Design review of a minibinder against the C-terminal P-loop domain of vertebrate phosphoenolpyruvate carboxykinase

Target, which may be one domain of the full protein: GGVLAAGVPLVFEAFSWQHGVFVGAAMRSEATAAAEYKGKVIMHDPFAMRPFFGYNFGHYLAHWLGMARRSSPAQLPRIYHVNWFRRGPAGNFLWPGFGDNCRVLEWITRRLEGRAEGCRTAVGVVPAPGELDLSGLAEEVDEEALFSVPRAFWEEEAAEIRSYLEEEVGDDLPREILDEMAALEERIRSM
Starting binder, a 64-residue minibinder: MSRFSLLMKLSARIDDMAENDEDAAQILIIVRKEDDKIEIFLFMQSGGKSRTFFIVVREDERFS

Structure prediction before any mutation:
Amino acid sequence: GGVLAAGVPLVFEAFSWQHGVFVGAAMRSEATAAAEYKGKVIMHDPFAMRPFFGYNFGHYLAHWLGMARRSSPAQLPRIYHVNWFRRGPAGNFLWPGFGDNCRVLEWITRRLEGRAEGCRTAVGVVPAPGELDLSGLAEEVDEEALFSVPRAFWEEEAAEIRSYLEEEVGDDLPREILDEMAALEERIRSM
Amino acid sequence: MSRFSLLMKLSARIDDMAENDEDAAQILIIVRKEDDKIEIFLFMQSGGKSRTFFIVVREDERFS
């Protein structure tokens, strides 16, 4: 995990359905380069569906966005992005992972039930301090680092997301996605 | 089956897939709560493969 793993919170909730569709559209992934190169490649991976290159991405986004017009806000699903491979500056994992990942899912279910607090950041809503169950972990976890939103990383990521969306979708890009892109850029500026 | 047991099984399946792949996976989770259940769609890429899980978690007081 290179730069992607270092800057993305352990978990965040989208602010709305519209923002959640944007989060999915902007999703990145890492892949091991060919064995002879031994490196990591960071690529755009909308909705973790990279093999669907060649489908009409703008129409796909419009379909998801259209669900909001057919449902009340309370009936729409909530969208979460998860990065339990987050690394600190020394390259170390910030989250123990295996065996403990269900704690992230547990917080998500409590959020849906109105039983867990969140804290707003530039990229989404993260667990409020103390809301993620850290009891019984074998090692201490740096909760502040797990949910930090580094300005420099997100300035670069926002620029890359905009470039990608403009290049890959262009004129078919729904207005709602452009609005969310601009909103992200503004939230980063205001950090 | 209790809610925690189902969540542990789902996370274990995700961990098994990640363990077979050196790449870090970013995960998108789409969740809807209904009166008696929680529906979870999980999207991830591991080893160059897109993977999707769907699971229903129901409230069952006899197991919770």

Residues are numbered along each chain as shown. The structures are all models, and the effects on binding were predicted from those modelled interfaces, not measured. Whether any of these designs binds in reality is unknown.

The modelled site had three parts. The target's strand R78 to V82 lined up with the binder's first strand, where the binder's I27, I29 and V31 made backbone hydrogen bonds. Next to it lay a greasy pocket formed by the target's G24, M27, F47 and I79, filled by the binder's L28. The target's helical stretch from N101 to E113 received the binder's first helix, with L7 and L10 on L105 and R3 in a salt bridge with E113. At the edges, the binder's D15 met the target's F98, G99 and N101, Q26 met L4, H81 and N83, and D23 paired with K40. Each candidate below was built on the baseline, meaning the best design up to that point.

The first candidate carried L28I and F43W. In the baseline, L28 filled the pocket of G24, M27, F47 and I79, while F43, on the second strand, only grazed the target's F47 and A48. Once both changes were in the sequence, affinity was predicted to be lower, so the baseline stayed. I28 touched M27 and H81 instead, W43 settled against F47, and the binder shifted its position. Isoleucine is as greasy as leucine but differently shaped, which may have cost the pocket its fit, though the two changes cannot be separated.

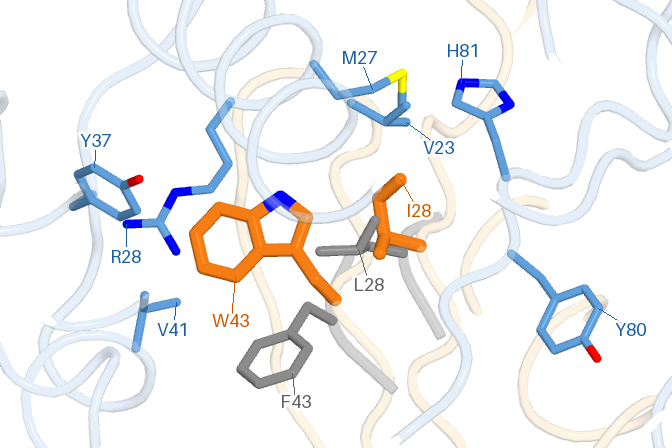
L28I and F43W near the target's M27, Y80 and H81, with the old side chains in gray, the new ones in orange and the target's residues in blue. Throughout, dashed lines are the polar contacts of just the one model drawn; some don't hold up in repeat predictions, and the text doesn't count them.

The next candidate combined A18K with Q26Y. A18, on the helix, barely reached the target's F85. Q26, in the loop before the first strand, lay against L4, H81 and N83 and hydrogen-bonded to N83. Compared with the baseline, the pair was predicted to reduce affinity for the target, and it was not kept. K18 now rested on F85, and Y26 covered L4, R28 and H81 but no longer met N83. The lost hydrogen bond is a plausible cost, but A18K may have contributed too.

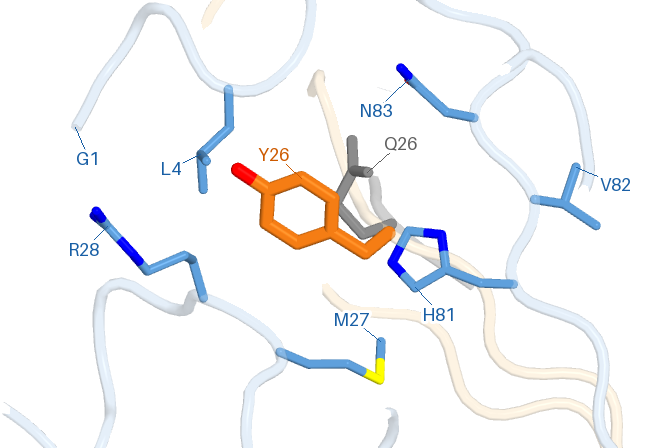
Q26Y beside the target's L4, R28, H81 and N83.

The candidate after that made D15E and S50P together. D15, on the helix, touched the target's F98 and hydrogen-bonded to N101 and to the backbone of G99. S50, on the third strand, hydrogen-bonded to the backbone of A48. Predicted binding to the target was improved, and this design became the baseline. E15 kept both hydrogen bonds and added packing on N101, while P50 gave up its bond to A48 and lay against P51 and F52. Glutamate's extra length, with the same charge, may have helped, but the gain belongs to the pair.

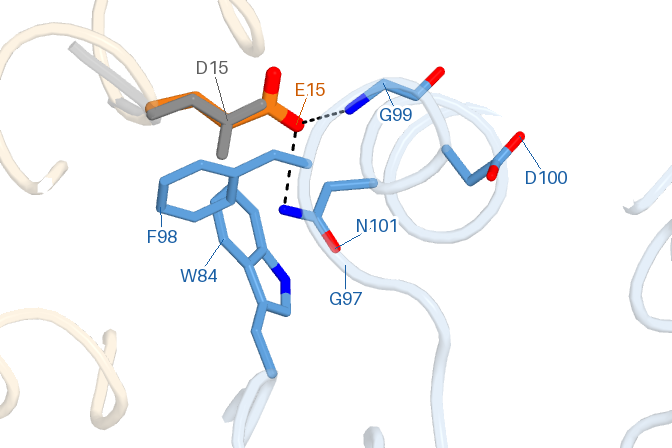
D15E at the target's F98, G99 and N101.

Q26E was then tried alone. In the new baseline, Q26 rested on the target's H81 and N83 and hydrogen-bonded to N83. Owing to the change, the complex was predicted to weaken, and the baseline stood. E26 hydrogen-bonded to H81 and to the backbone of R28, and touched M27, but lost N83. The replacement bonds evidently did not compensate in the model; the negative charge glutamate brings may suit this spot less well than a neutral amide.

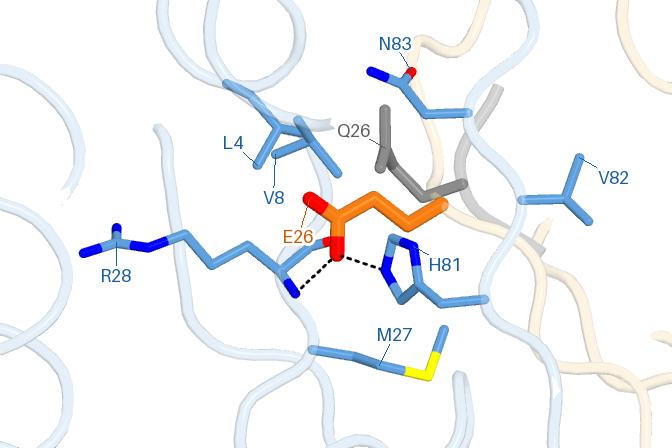
Q26E beside the target's M27, R28, H81 and N83.

The following candidate paired R3M with I14V, both on the helix. R3 formed a salt bridge with the target's E113, although R115, of like charge, was close by. I14 rested on W84. With both changes made, affinity was predicted to be lower, and neither was carried forward. M3 held no steady contact with the target, while V14 still touched W84. Methionine has no charge to offer E113, which probably hurt, though I14V cannot be cleared.

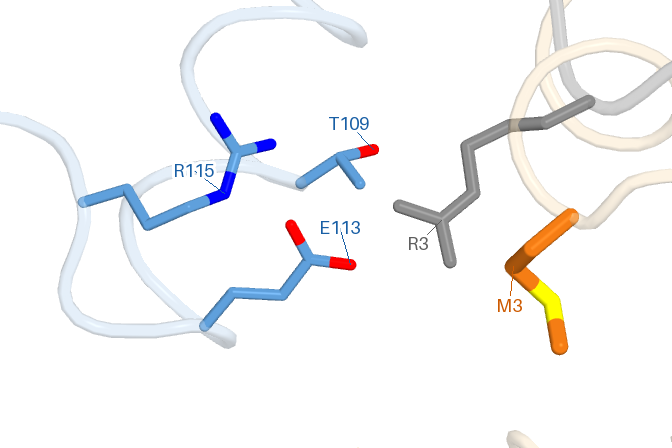
R3M facing the target's T109, E113 and R115.

R3K and L7V came next. R3 made the salt bridge just described, and L7, one helical turn along, covered the target's L105, E106 and T109. Compared with the baseline, this candidate was predicted to reduce affinity, so the baseline was unchanged. K3 still lay against E113 but without a salt bridge in the model, and V7 touched C102, L105 and E106 while losing T109. Valine is smaller than leucine and may have left the helix less well packed; which change mattered more is unresolved.

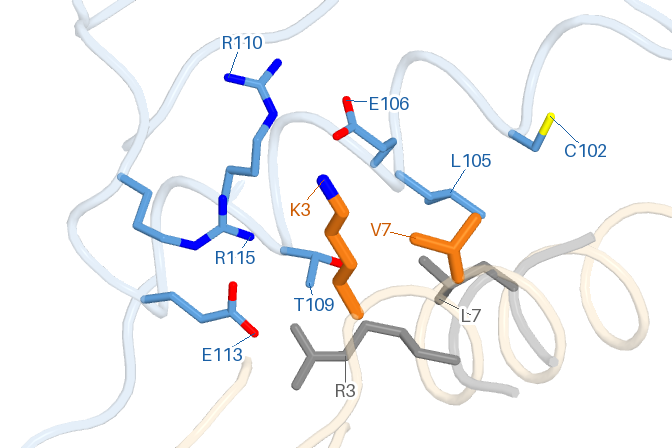
R3K and L7V over the target's L105, E106, T109 and E113.

The next candidate changed only P50, with P50L. That proline sat against the target's P51 and F52. Predicted binding was badly impaired, and P50 was retained. L50 lay on A35 and its backbone hydrogen-bonded with that of E36, while the whole binder moved and contacts at F4, L7 and V31 were lost. Leucine lacks proline's rigid ring, so the strand may have been freer to settle elsewhere.

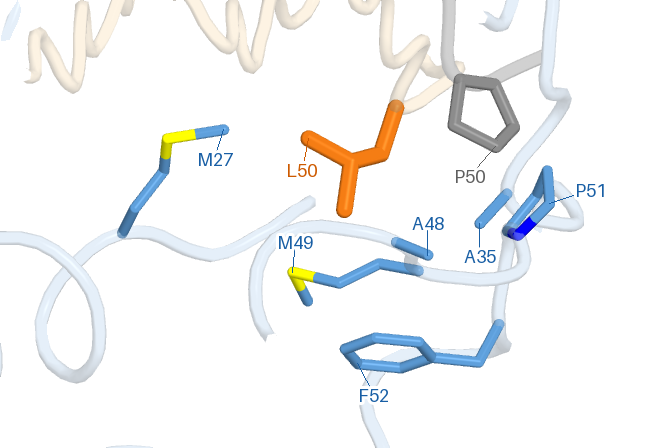
P50L near the target's A35, P51 and F52.

M44F followed, on the second strand. M44 had only a marginal contact with the target's A48. With this change the complex was predicted to stay about as strong as before, and the baseline was kept. F44 was equally marginal at A48. An aromatic ring probably adds little where there is so little target surface to meet.

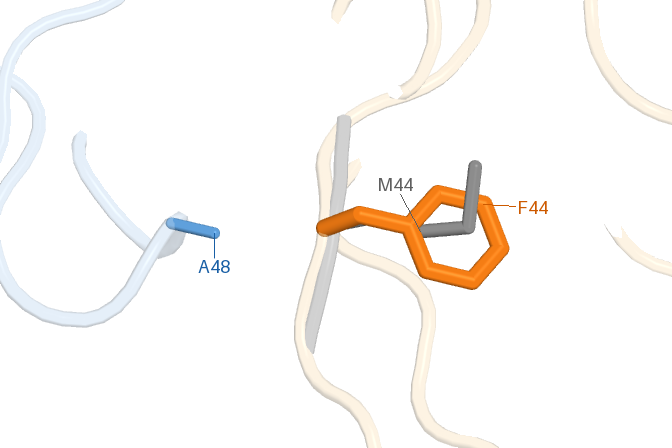
M44F beside the target's A48.

Another candidate joined L7A to Q26L. L7 covered the target's L105, E106 and T109, and Q26 held its hydrogen bond to N83. Once both changes were in the sequence, affinity was predicted to be lower, and they were dropped. A7 kept L105 and E106 but lost T109, L26 moved onto W84, and the binder shifted. Shrinking a greasy side chain and removing a polar one could each have weakened the contact, and this candidate does not tell them apart.

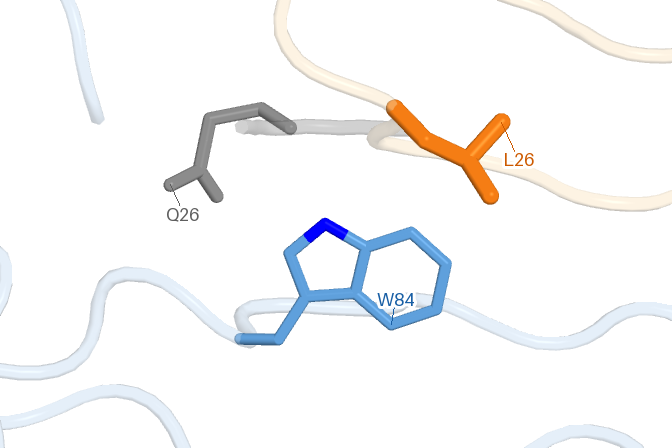
Q26L at the target's W84, with the old binder laid onto the new pose.

E15T was tested alone. E15 packed on the target's F98 and N101 and hydrogen-bonded to N101 and to the backbone of G99. Compared with the baseline, the change was predicted to reduce affinity for the target, so E15 stayed. T15 kept the bond to N101 and formed one to the backbone of F98, but lost G99. Threonine is shorter and uncharged, and probably fills this corner less fully.

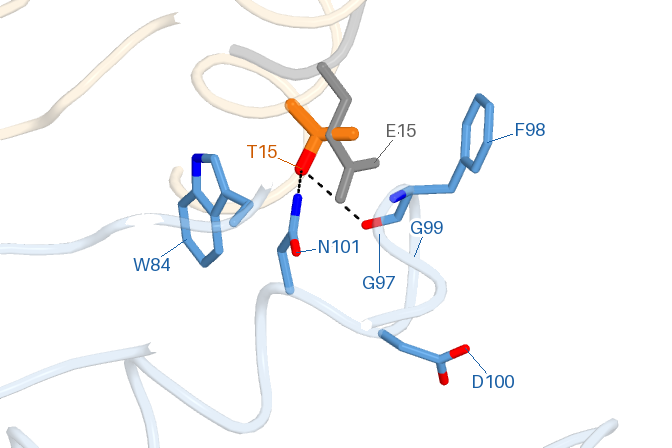
E15T at the target's F98, G99 and N101.

I29T and F43M were then made together. I29, on the first strand, paired its backbone with the target's Y80 and rested its side chain on V82. F43 lay against M49. Predicted binding to the target was severely impaired, and the baseline was unchanged. T29 kept the backbone pairing but lost V82, and M43 had no steady contact. Threonine's polar group is a poor substitute for a greasy side chain here, although F43M may share the blame.

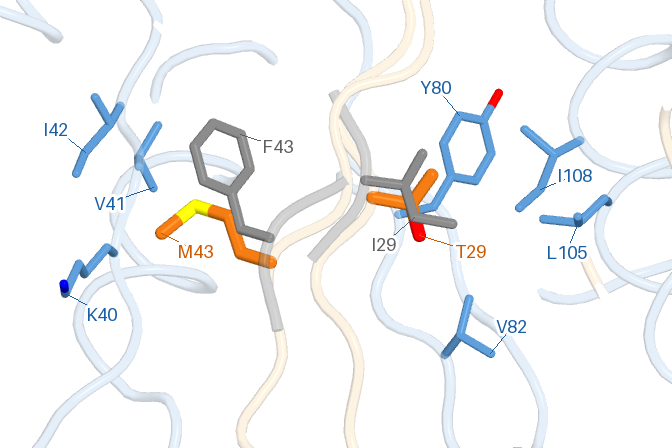
I29T and F43M, with the target's Y80 and V82 among the residues drawn.

L28N put a polar side chain where L28 had filled the pocket of G24, M27, F47 and I79. Owing to this single change, the complex was predicted to weaken greatly, and L28 was kept. N28 hydrogen-bonded to H81 but lost all four pocket contacts, and the binder shifted. One polar bond probably could not repay the loss of greasy packing.

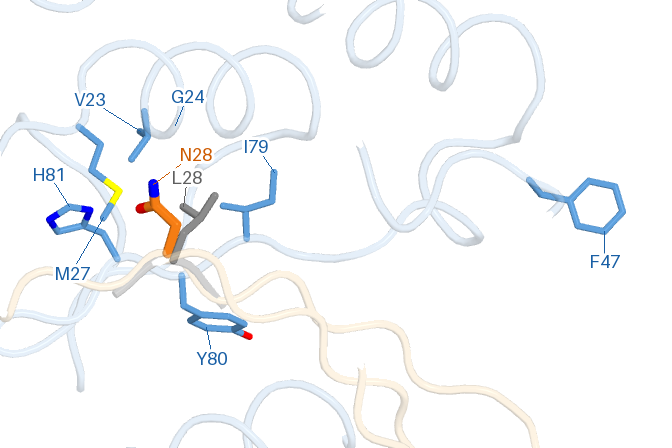
L28N by the target's G24, M27, F47, I79 and H81.

Q26L was now made without any partner. Q26 touched the target's H81 and N83 and hydrogen-bonded to N83. With leucine there, affinity was predicted to be lower, and the baseline held. L26 still lay on H81 and N83 and added L4, yet it could form no side-chain hydrogen bond. That missing bond is the likeliest cost, since the packing itself was not reduced.

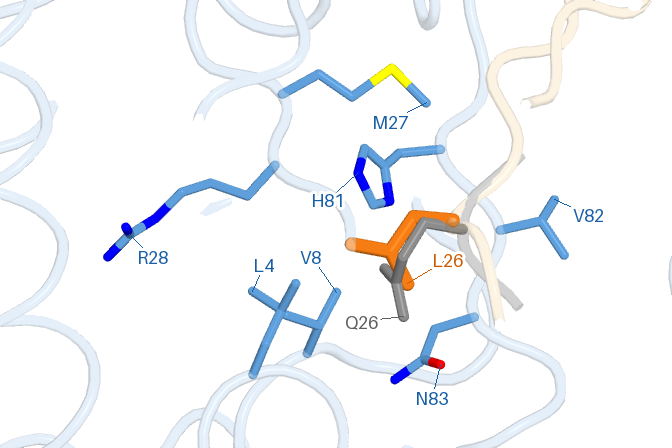
Q26L beside the target's L4, H81 and N83.

The next candidate combined R32I and I40T. R32, on the first strand, rested on the target's P77, and I40, on the second, only brushed T109. Compared with the baseline, the pair was predicted to reduce affinity sharply, and it was set aside. The model did not settle on a reliable binding position, so there are no new contacts to interpret and no cause to assign.

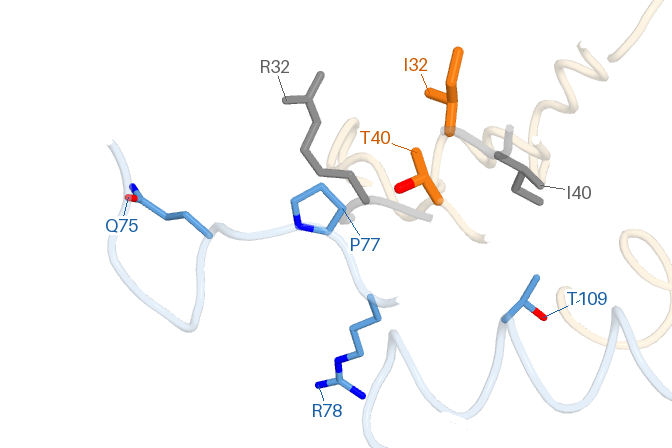
R32I and I40T near the target's P77 and T109, with the variant laid onto the earlier design's pose.

V31A changed the first strand again. V31 paired its backbone with the target's R78, and its side chain touched R78, Y80, I108 and L112. Predicted binding to the target was improved, and this design became the baseline. A31 kept the backbone pairing but lost all the side-chain packing. Elsewhere, R3 gained a hydrogen bond to T109, Q26 regained L4, and I29 moved from V82 to Y80. The contacts do not fully explain the gain; a smaller side chain may have let the neighbors settle better.

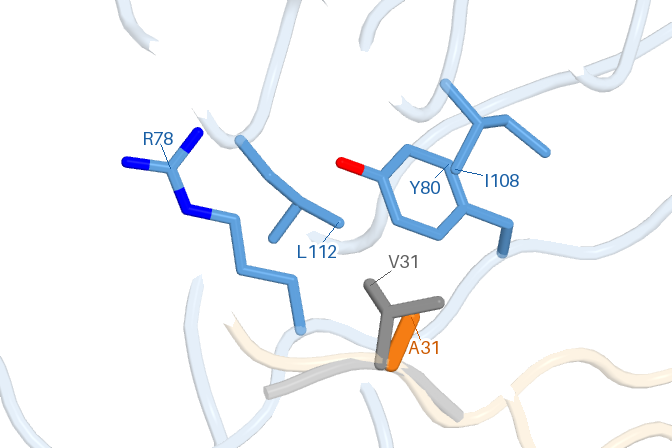
V31A across from the target's R78, Y80, I108 and L112.

L7I returned to the helix, where L7 covered the target's L105, E106 and T109. Owing to the change, the complex was predicted to weaken, and L7 stayed. I7 lost E106 and picked up C102, while the backbone hydrogen bond from the binder's D60 to E113 disappeared. Isoleucine is just as greasy but branches closer to the backbone, so shape seems the likelier issue.

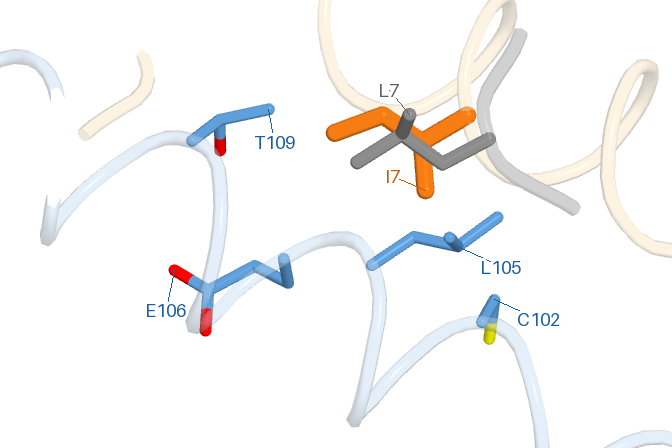
L7I over the target's C102, L105, E106 and T109.

Q45N shortened a side chain on the second strand. The binder's Q45 hydrogen-bonded to the target's D45 and packed on it. With asparagine in place, affinity was predicted to be about unchanged, and the baseline was kept. N45 only skimmed D45, A48, R50 and P51, and R3 lost its bond to T109. The contact with D45 may therefore contribute little.

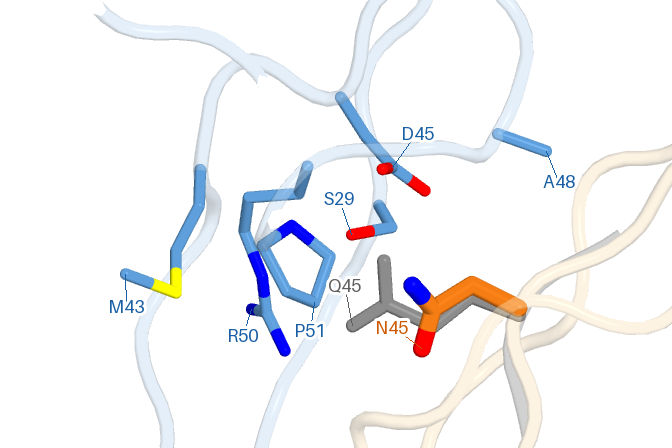
Q45N near the target's D45, A48, R50 and P51.

The best design overall was thus the one carrying D15E, S50P and V31A, predicted to bind far better than the starting binder.

Final binder: MSRFSLLMKLSARIEDMAENDEDAAQILIIARKEDDKIEIFLFMQSGGKPRTFFIVVREDERFS

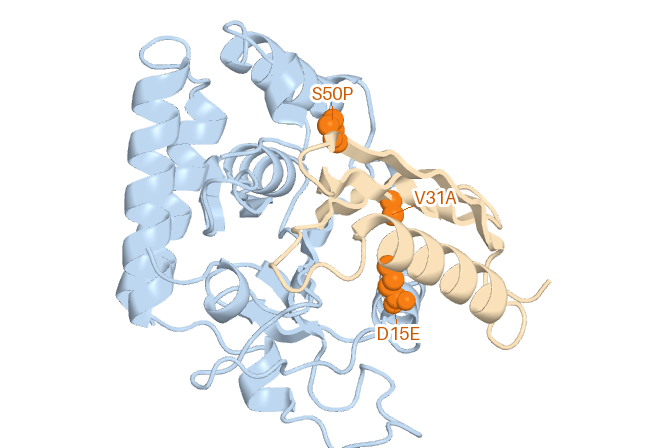
The whole final complex, with the target in pale blue, the binder in pale orange and the side chains that differ from the start as orange spheres.

Taken together, the predictions favor a binder that presents a greasy strand and a mostly greasy helix, with polar groups at chosen edges. The clearest demand is at position 28, where the target's pocket of G24, M27, F47 and I79 favors leucine; asparagine alone was far worse. Position 7 favors leucine over L105, E106 and T109, since even isoleucine was worse by itself. At position 15, a long acidic side chain suits F98, G99 and N101 better than threonine, while the step from aspartate to glutamate was seen only alongside S50P.

Position 26 favors glutamine over glutamate or leucine, and tyrosine also did worse, though with a partner. Its hydrogen bond to N83 is only a partial explanation, because that bond is absent from the final model. Position 31 favors a small alanine that keeps the backbone pairing with R78. Position 50 favors proline over leucine; whether proline beats serine was never isolated.

Other lessons are more tentative. A positive charge at position 3 suits E113, and a greasy residue at position 29 suits the target strand, but both were tested only in pairs. Positions 44 and 45 tolerated the changes tried. What the predictions advise against is putting polar groups in the pocket, trimming the helix's leucine, or judging a change by its contact count alone, as V31A shows.